# Substitutions in a minibinder against a Bacteroides integrase SAM-like domain protein

Our target was a phage integrase SAM-like domain-containing protein from Bacteroides.

Target sequence: MSNFIFFMRDVVGELQDSGNLGTAHVYRSSLNAVLGFHGDDSLRFVDITPEWLKGFEVYLRARGCSWNTVSTYLRTLRAVYNRAVDRGKAEHVPRLFRSVYTGTRADRRKALDGDEMRKVLGSLPRESSVPPPLKRAQELFALMFLL

Starting binder: SSEYIDDYILILESFITRFENRSGGAYARLVVLLERYIDALEDGDDELADALYDRIVDAIEEIRRSR

Co-folded model of the target and the binder:
């Protein structure tokens, strides 16, 4: 099974080699915290479970990390994990990071039905006035309504 | 980040809820791709989001062809 620590070290190296030194520093700080929690470099992707992540979150808080620092570390782990999924080194796990603080989502929000979704869509800015990632998301909505 | 991105994510999550109740491996694949897409948008990973967009379109078209 693929090793998370070795993969994350490679990602830090890639960021350093590309000149993204600030991001590389954040990733290294996060990696050092993971090594401190886990105790060695044996961590595999399959070992990263919701329970493991909650334990890591608790560990960070017990060391006095602010919630902003905790959120930064957990978002970094999520980004590394998702990159590993994209590269075929890990399998996607539904809602893996939902039980820990990543700073950008409230707790569970209720799902919208089709009419509620259309109302929210009607309140969004026109396609020509949104950044390209959100314009692409609007295109997906149109396609998914056909399903 | 923009106040509108939370609305986009809510809509994406709502489609996930709609589709995960449907039977069939093609919908299961679409749900996985949508979950990863939400993460990429929240994390500002535009390169990954673009790659996932293309794969989501392919998954949607696969479902439509199977009807």
């Amino acid at each position: 099974m693929s090793n998370f620590i070795f993969f994350m070290r490679d990602v830090v190296g890639e960021l350093q080699d590309s000149g993204n030194l600030g991001t590389a520093h954040v990733y290294r700080s996060s990696l050092n915290a993971v090594l401190g929690f886990h105790g060695d470099d044996s961590l595999r992707f399959v070992d990263i479970t919701p329970e493991w992540l909650k334990g890591f979150e608790v560990y960070l808080r017990a060391r006095g990390c602010s919630w902003n620092t905790v959120s930064t570390y957990l978002r970094t782990l999520r980004a590394v994990y998702n990159r590993a999924v994209d590269r075929g080194k890990a399998e996607h796990v539904p809602r893996l990071f939902r039980s820990v603080y990543t700073g950008t989502r409230a707790d569970r929000r209720k799902a919208l039905d089709g009419d509620e979704m259309r109302k929210v869509l009607g309140s969004l800015p026109r396609e020509s006035s949104v950044p390209p990632p959100l314009k692409r998301a609007q295109e997906l909505f149109a396609l998914m309504f056909l399903l | 980040s923009s106040e509108y991105i939370d609305d986009y994510i809510l809509i994406l999550e709502s489609f996930i809820t709609r589709f995960e109740n449907r039977s069939g491996g093609a919908y299961a694949r679409l749900v996985v791709l949508l979950e990863r897409y939400i993460d990429a948008l929240e994390d500002g990973d535009d390169e990954l989001a673009d790659a996932l967009y293309d794969r989501i379109v392919d998954a949607i078209e696969e479902i439509r062809r199977s009807r």

The structures here were computed rather than measured, so every effect on binding is a prediction.

## Leu34Phe/Asp46Ser

We begin with the binder's Leu34, in helix 2, which lay against target Met144, and Asp46, in helix 3, which grazed target Pro133. This mutant ranked far worse than the start. Phe34 still reached Met144, but Ser46 made no lasting contact, and binder Tyr8 lost its hydrogen bond to target Gln138. The larger ring may have shifted the fit, though we can't separate the two substitutions.

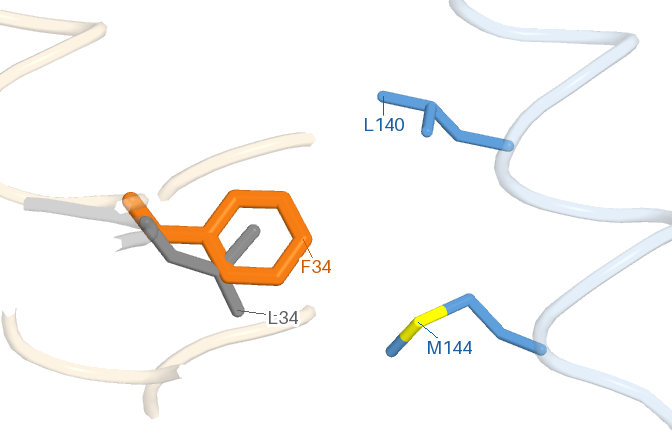
Leu34Phe near target Leu140 and Met144, with the old side chain gray, the new one orange and target residues blue. These views use one predicted model apiece and draw its polar contacts as dashes; the text counts only contacts that most of the models share.

## Phe15Tyr/Asp50Glu

In helix 1, the binder's Phe15 sat among target Met117, Phe141, Met144 and Phe145, while Asp50, in helix 3, formed a salt bridge with target Arg136. The pair was predicted to be harmless, with no gain. Both kept their partners, and the tyrosine added hydrogen bonds to the target backbone, which perhaps just repaid the cost of burying a hydroxyl.

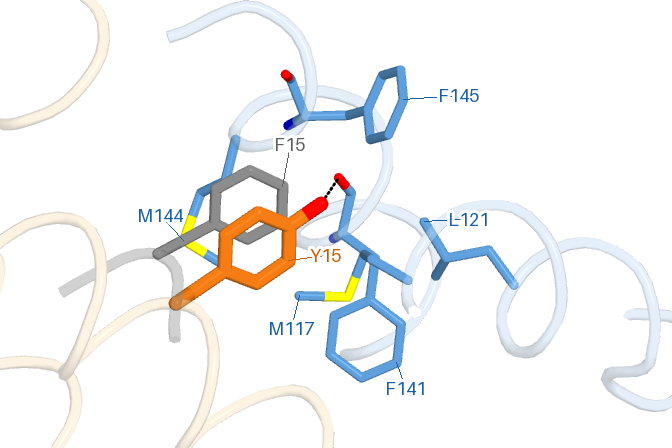
Phe15Tyr among target Met117, Leu121, Phe141, Met144 and Phe145.

## Tyr27Trp/Asp39Glu

Now to helix 2, where the binder's Tyr27 brushed target Leu147, and Asp39 made a salt bridge with target Arg78 and a hydrogen bond with Asn82. The mutant ranked better and became the running best. Trp27 settled against Leu147, while Glu39 kept the hydrogen bond and touched Arg78 without the bridge. The broader ring plausibly covered the leucine better, but neither substitution was tested alone.

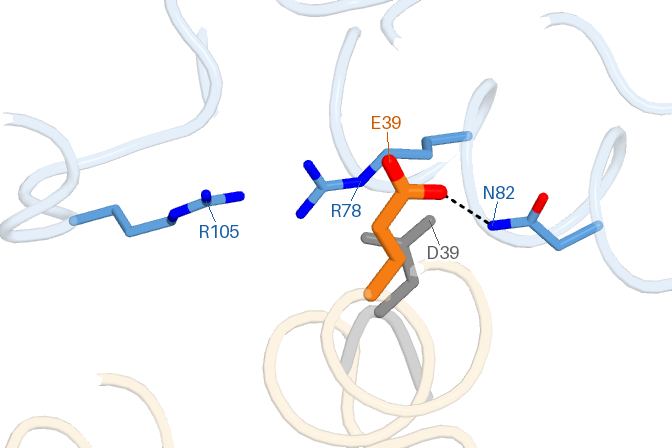
Asp39Glu near target Arg78, Asn82 and Arg105.

## Leu10His

The binder's Leu10, in helix 1, rested on Arg109 and Leu112 in a target loop. With histidine there, the ranking was essentially unchanged, and leucine stayed. His10 kept both neighbors and added a hydrogen bond to the backbone of target Lys110, possibly trading hydrophobic burial for a polar contact of similar worth.

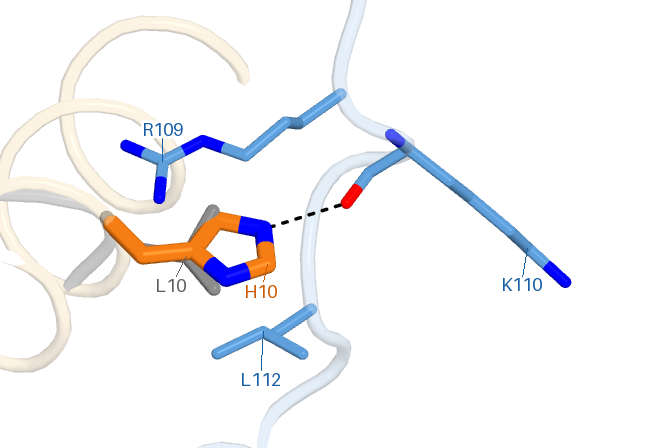
Leu10His beside target Arg109, Lys110 and Leu112.

## Arg64Asn

Late in helix 3, the binder's Arg64 only skimmed target Leu146 and Leu147. Asparagine was predicted to be harmless, leaving the running best in place. It still brushed Leu147, and so marginal a position probably had little to lose.

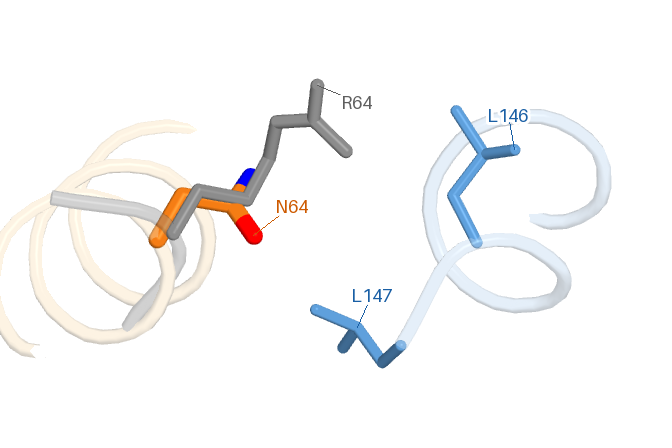
Arg64Asn near target Leu146 and Leu147.

## Tyr8Arg/Arg22Trp

The binder's Tyr8, in helix 1, nestled among target Leu124, Leu134, Ala137 and Phe141 and hydrogen-bonded to Gln138. Its loop residue Arg22 bonded to the backbone of target Leu147. This mutant was predicted to bind far worse. Arg8 kept all but Ala137, yet placed a charge in largely hydrophobic surroundings, and Trp22 held nothing consistently. Either could explain the drop.

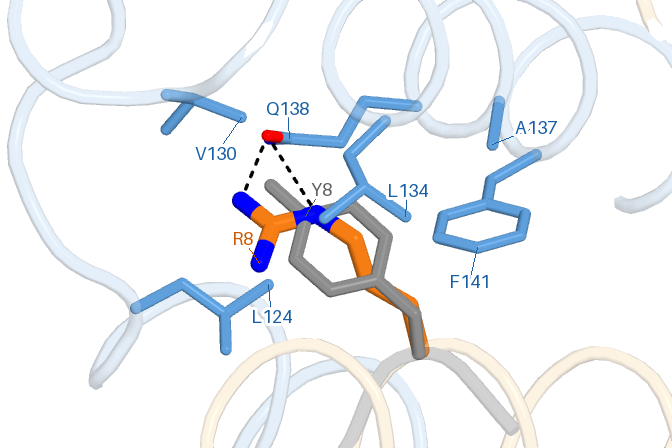
Tyr8Arg among target Leu124, Val130, Leu134, Ala137, Gln138 and Phe141.

## Arg55Pro/Arg64Asp

In the binder's helix 3, Arg55 paired with target Asp86, and Arg64 skimmed target Leu146 and Leu147. You might fear a proline in a helix, but the mutant ranked level with the running best, which stood. Neither new residue engaged the target. Both arginines looked dispensable, although new contacts around target Pro133 may have compensated.

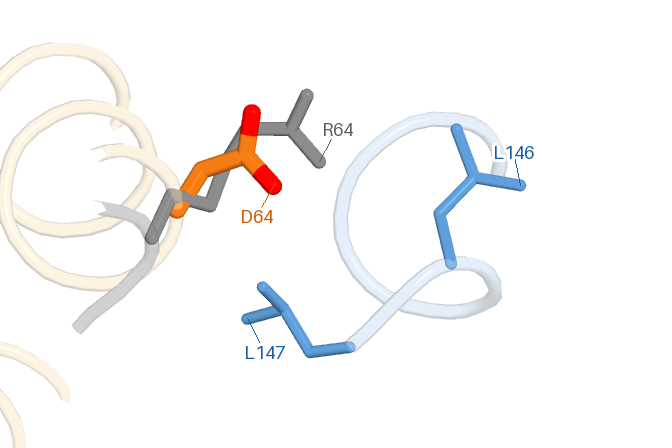
Arg64Asp near target Leu146 and Leu147.

## Leu10Met/Glu39Val

Here the binder's Leu10 had touched target Arg109 and Leu112, and Glu39 had engaged target Arg78 and Asn82. The pair was predicted to be harmful. Met10 exchanged Arg109 for target Val120, and Val39 reached only target Ala79. Valine cannot hydrogen-bond through its side chain, which may have mattered, but the methionine could share the blame.

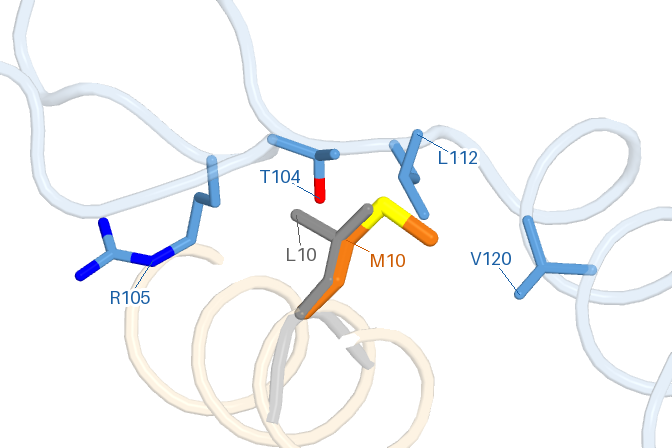
Leu10Met near target Thr104, Arg105, Leu112 and Val120, with the old binder laid onto the new pose.

## Ser14Leu/Ile60Val

The binder's Ser14, in helix 1, hydrogen-bonded to the backbone of target Leu112 and touched Met117. Ile60, in helix 3, met target Leu143 and Leu147. The mutant ranked worse. Leu14 touched only Leu112, without the hydrogen bond, and Val60 fell short of Leu143. Losing a backbone anchor, losing hydrophobic reach, or both probably hurt.

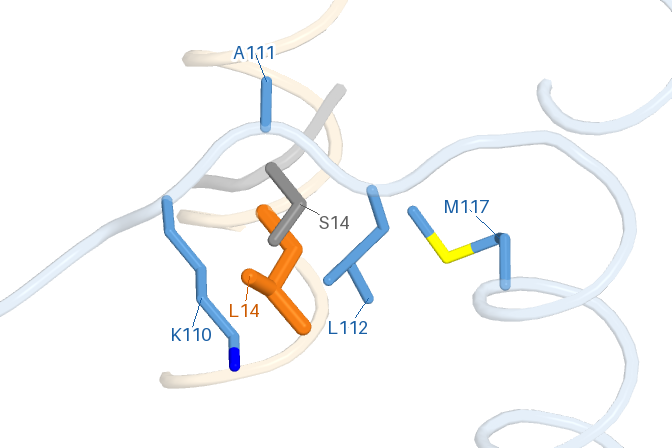
Ser14Leu beside target Lys110, Ala111, Leu112 and Met117.

## Val32Gln

In helix 2, the binder's Val32 leaned on His92 in a target loop. Glutamine was predicted to be helpful and joined the running best. It touched the same histidine, so the contacts don't explain the gain. Glutamine does favor helices more than valine, which may have contributed.

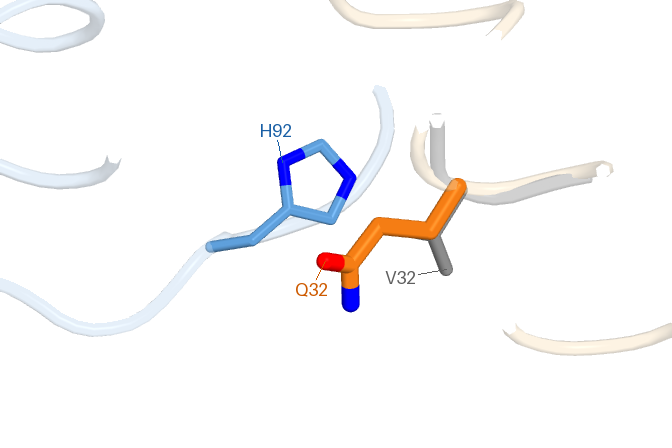
Val32Gln beside target His92.

## Asp50Glu/Ile56Tyr

Back in helix 3, the binder's Asp50 paired with target Arg136, and Ile56 rested on target Leu140. Together these substitutions ranked far worse, although both partners were retained. Because Glu50 had been tolerated alongside Tyr15, suspicion falls on Tyr56, whose ring may have been too bulky here.

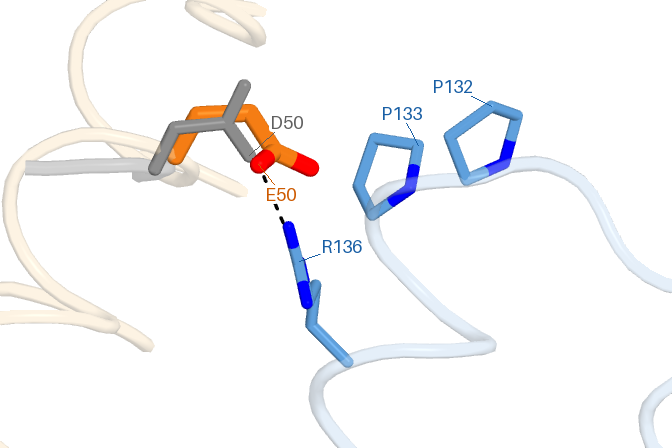
Asp50Glu near target Pro132, Pro133 and Arg136.

## Ile11Phe/Asp50Lys

The binder's Ile11, in helix 1, fitted among target Met117, Val120, Leu121 and Phe141, and Asp50 again faced target Arg136. The mutant was predicted to bind far worse. Phe11 additionally reached target Leu112 and Leu124, but binder Asp7 lost hold of target Val120 and Leu124, hinting at crowding. Lys50 meanwhile replaced a salt bridge with neighboring like charges, so either could have been responsible.

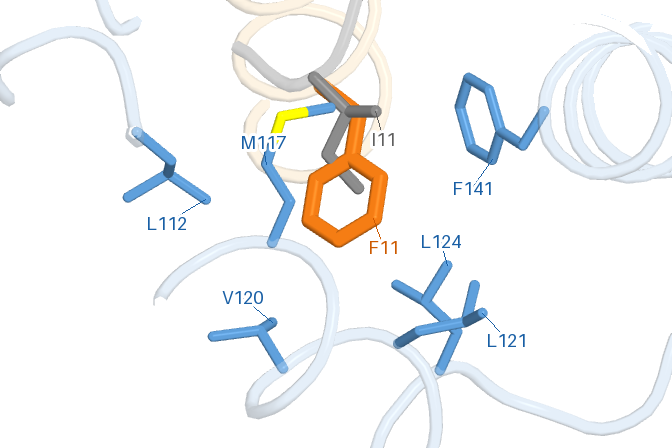
Ile11Phe among target Leu112, Met117, Val120, Leu121, Leu124 and Phe141.

## Ile9Val/Arg55Lys

In helix 1, the binder's Ile9 glanced off target Arg109, while Arg55 bridged to target Asp86. This mutant ranked worse. Both interactions survived, so the contacts offer no explanation. Since even proline had been tolerated at 55, valine's weaker preference for helices is one tentative guess.

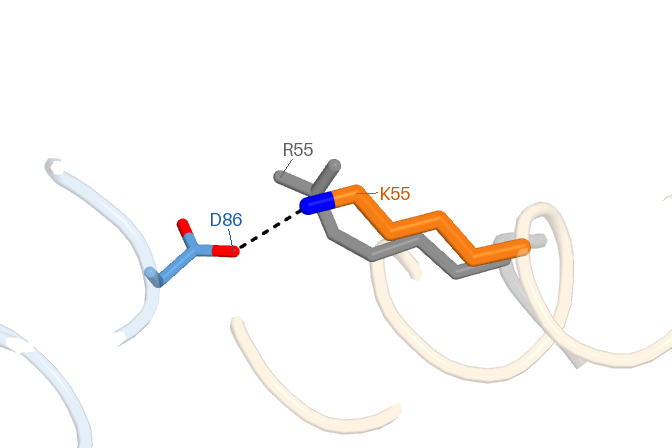
Arg55Lys beside target Asp86.

## Glu42Arg/Asp45Glu

The binder's Glu42, in helix 2, formed a salt bridge with target Arg78, and Asp45, in the following loop, formed one with target Arg83. The substitutions were predicted to be very harmful. Both bridges vanished, Arg42 merely grazed target Arg75, and binder Glu39 let go of target Arg78 and Asn82. Positive charge facing these arginines was a likely cause, though it wasn't isolated.

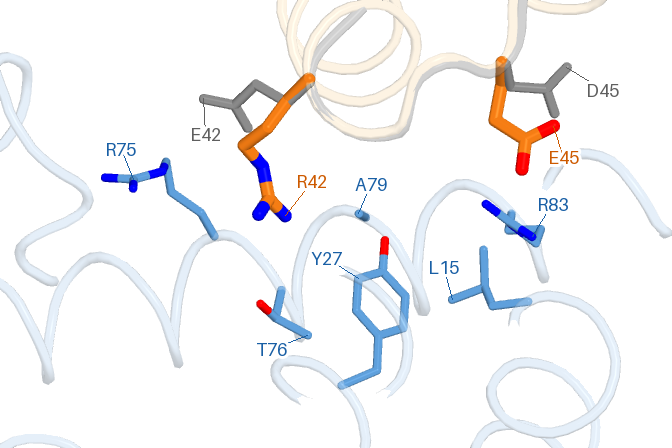
Glu42Arg/Asp45Glu with target Leu15, Tyr27, Arg75, Thr76, Ala79 and Arg83, the old binder laid onto the new pose.

## Leu10His/Asp54Asn

By now the binder's Leu10 touched only target Leu112, and Asp54, in helix 3, paired with target Arg136. The mutant was predicted to bind better, and both substitutions were carried forward. His10 again reached target Arg109 and the Lys110 backbone, binder Thr17 gained a hydrogen bond to target Arg108, and Asn54 gave up its bridge. Remember that histidine alone had made no difference, so the gain may have depended on Asn54 or on the Gln32 adopted since.

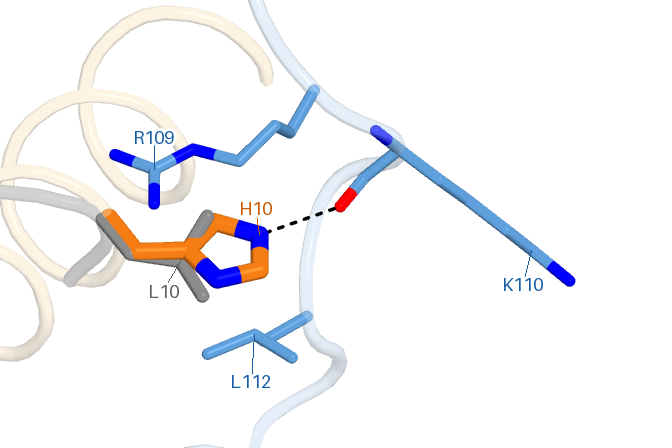
Leu10His beside target Arg109, Lys110 and Leu112.

## Glu42Gln/Arg55Lys

The binder's Glu42 bridged to target Arg78 and touched Thr104, and Arg55 bridged to target Asp86. Predicted binding hardly moved, and the running best stayed. Gln42 held Arg78 by a hydrogen bond and kept Thr104, while Lys55 preserved its bridge. A neutral polar group apparently sufficed at 42.

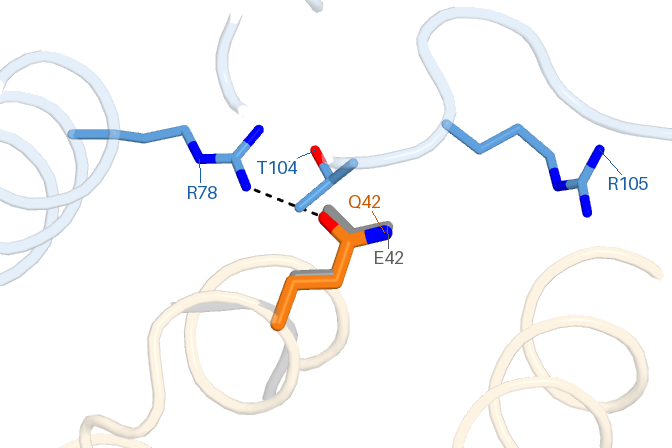
Glu42Gln near target Arg78, Thr104 and Arg105.

## Thr17Glu

In helix 1, the binder's Thr17 hydrogen-bonded to target Arg108 and touched Ala111. Glutamate ranked far worse. It kept Ala111 but formed no bridge to Arg108, and binder Glu13 and Glu20 lost that arginine too. The longer, charged side chain probably disrupted an arrangement that threonine supported.

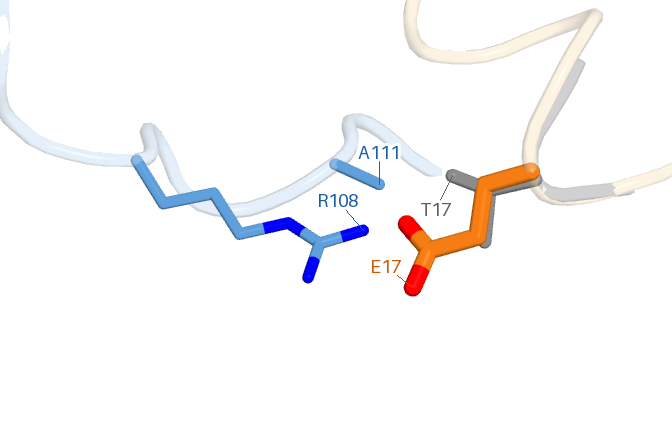
Thr17Glu near target Arg108 and Ala111.

## What the predictions favor

The best design overall carried Leu10His/Tyr27Trp/Val32Gln/Asp39Glu/Asp54Asn. It ranked far better than the start, and its interface was predicted with confidence.

Final binder: SSEYIDDYIHILESFITRFENRSGGAWARLVQLLERYIEALEDGDDELADALYNRIVDAIEEIRRSR

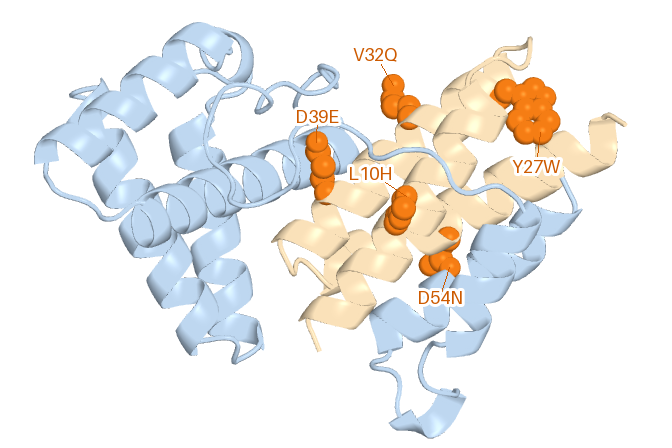
The final complex, with the target pale blue, the binder pale orange and side chains that differ from the start as orange spheres.

So what should we take away, remembering that most substitutions came in pairs? The predictions favor a closely fitted hydrophobic face. That means aromatics at binder positions 8 and 15 and isoleucine at 11 around target Phe141, with Leu34, Ile56, Ile60 and Trp27 covering target Leu140 through Leu147.

Along the target loop from Arg108 to Leu112, they favor hydrogen-bonding residues: the binder's Ser14 and Thr17 and, in this background, His10. Acids at binder positions 39, 42, 45 and 50 suit target Arg78, Arg83 and Arg136, with glutamine acceptable at 42. Glutamine is preferred to valine at binder position 32, while 55 and 64 appear permissive.

The predictions argue against larger rings at binder positions 11, 34 and 56, positive charge at 8, 42 and 50, hydrophobic replacements for the hydrogen bonders at 14, 22 and 39, and, most directly, glutamate at 17.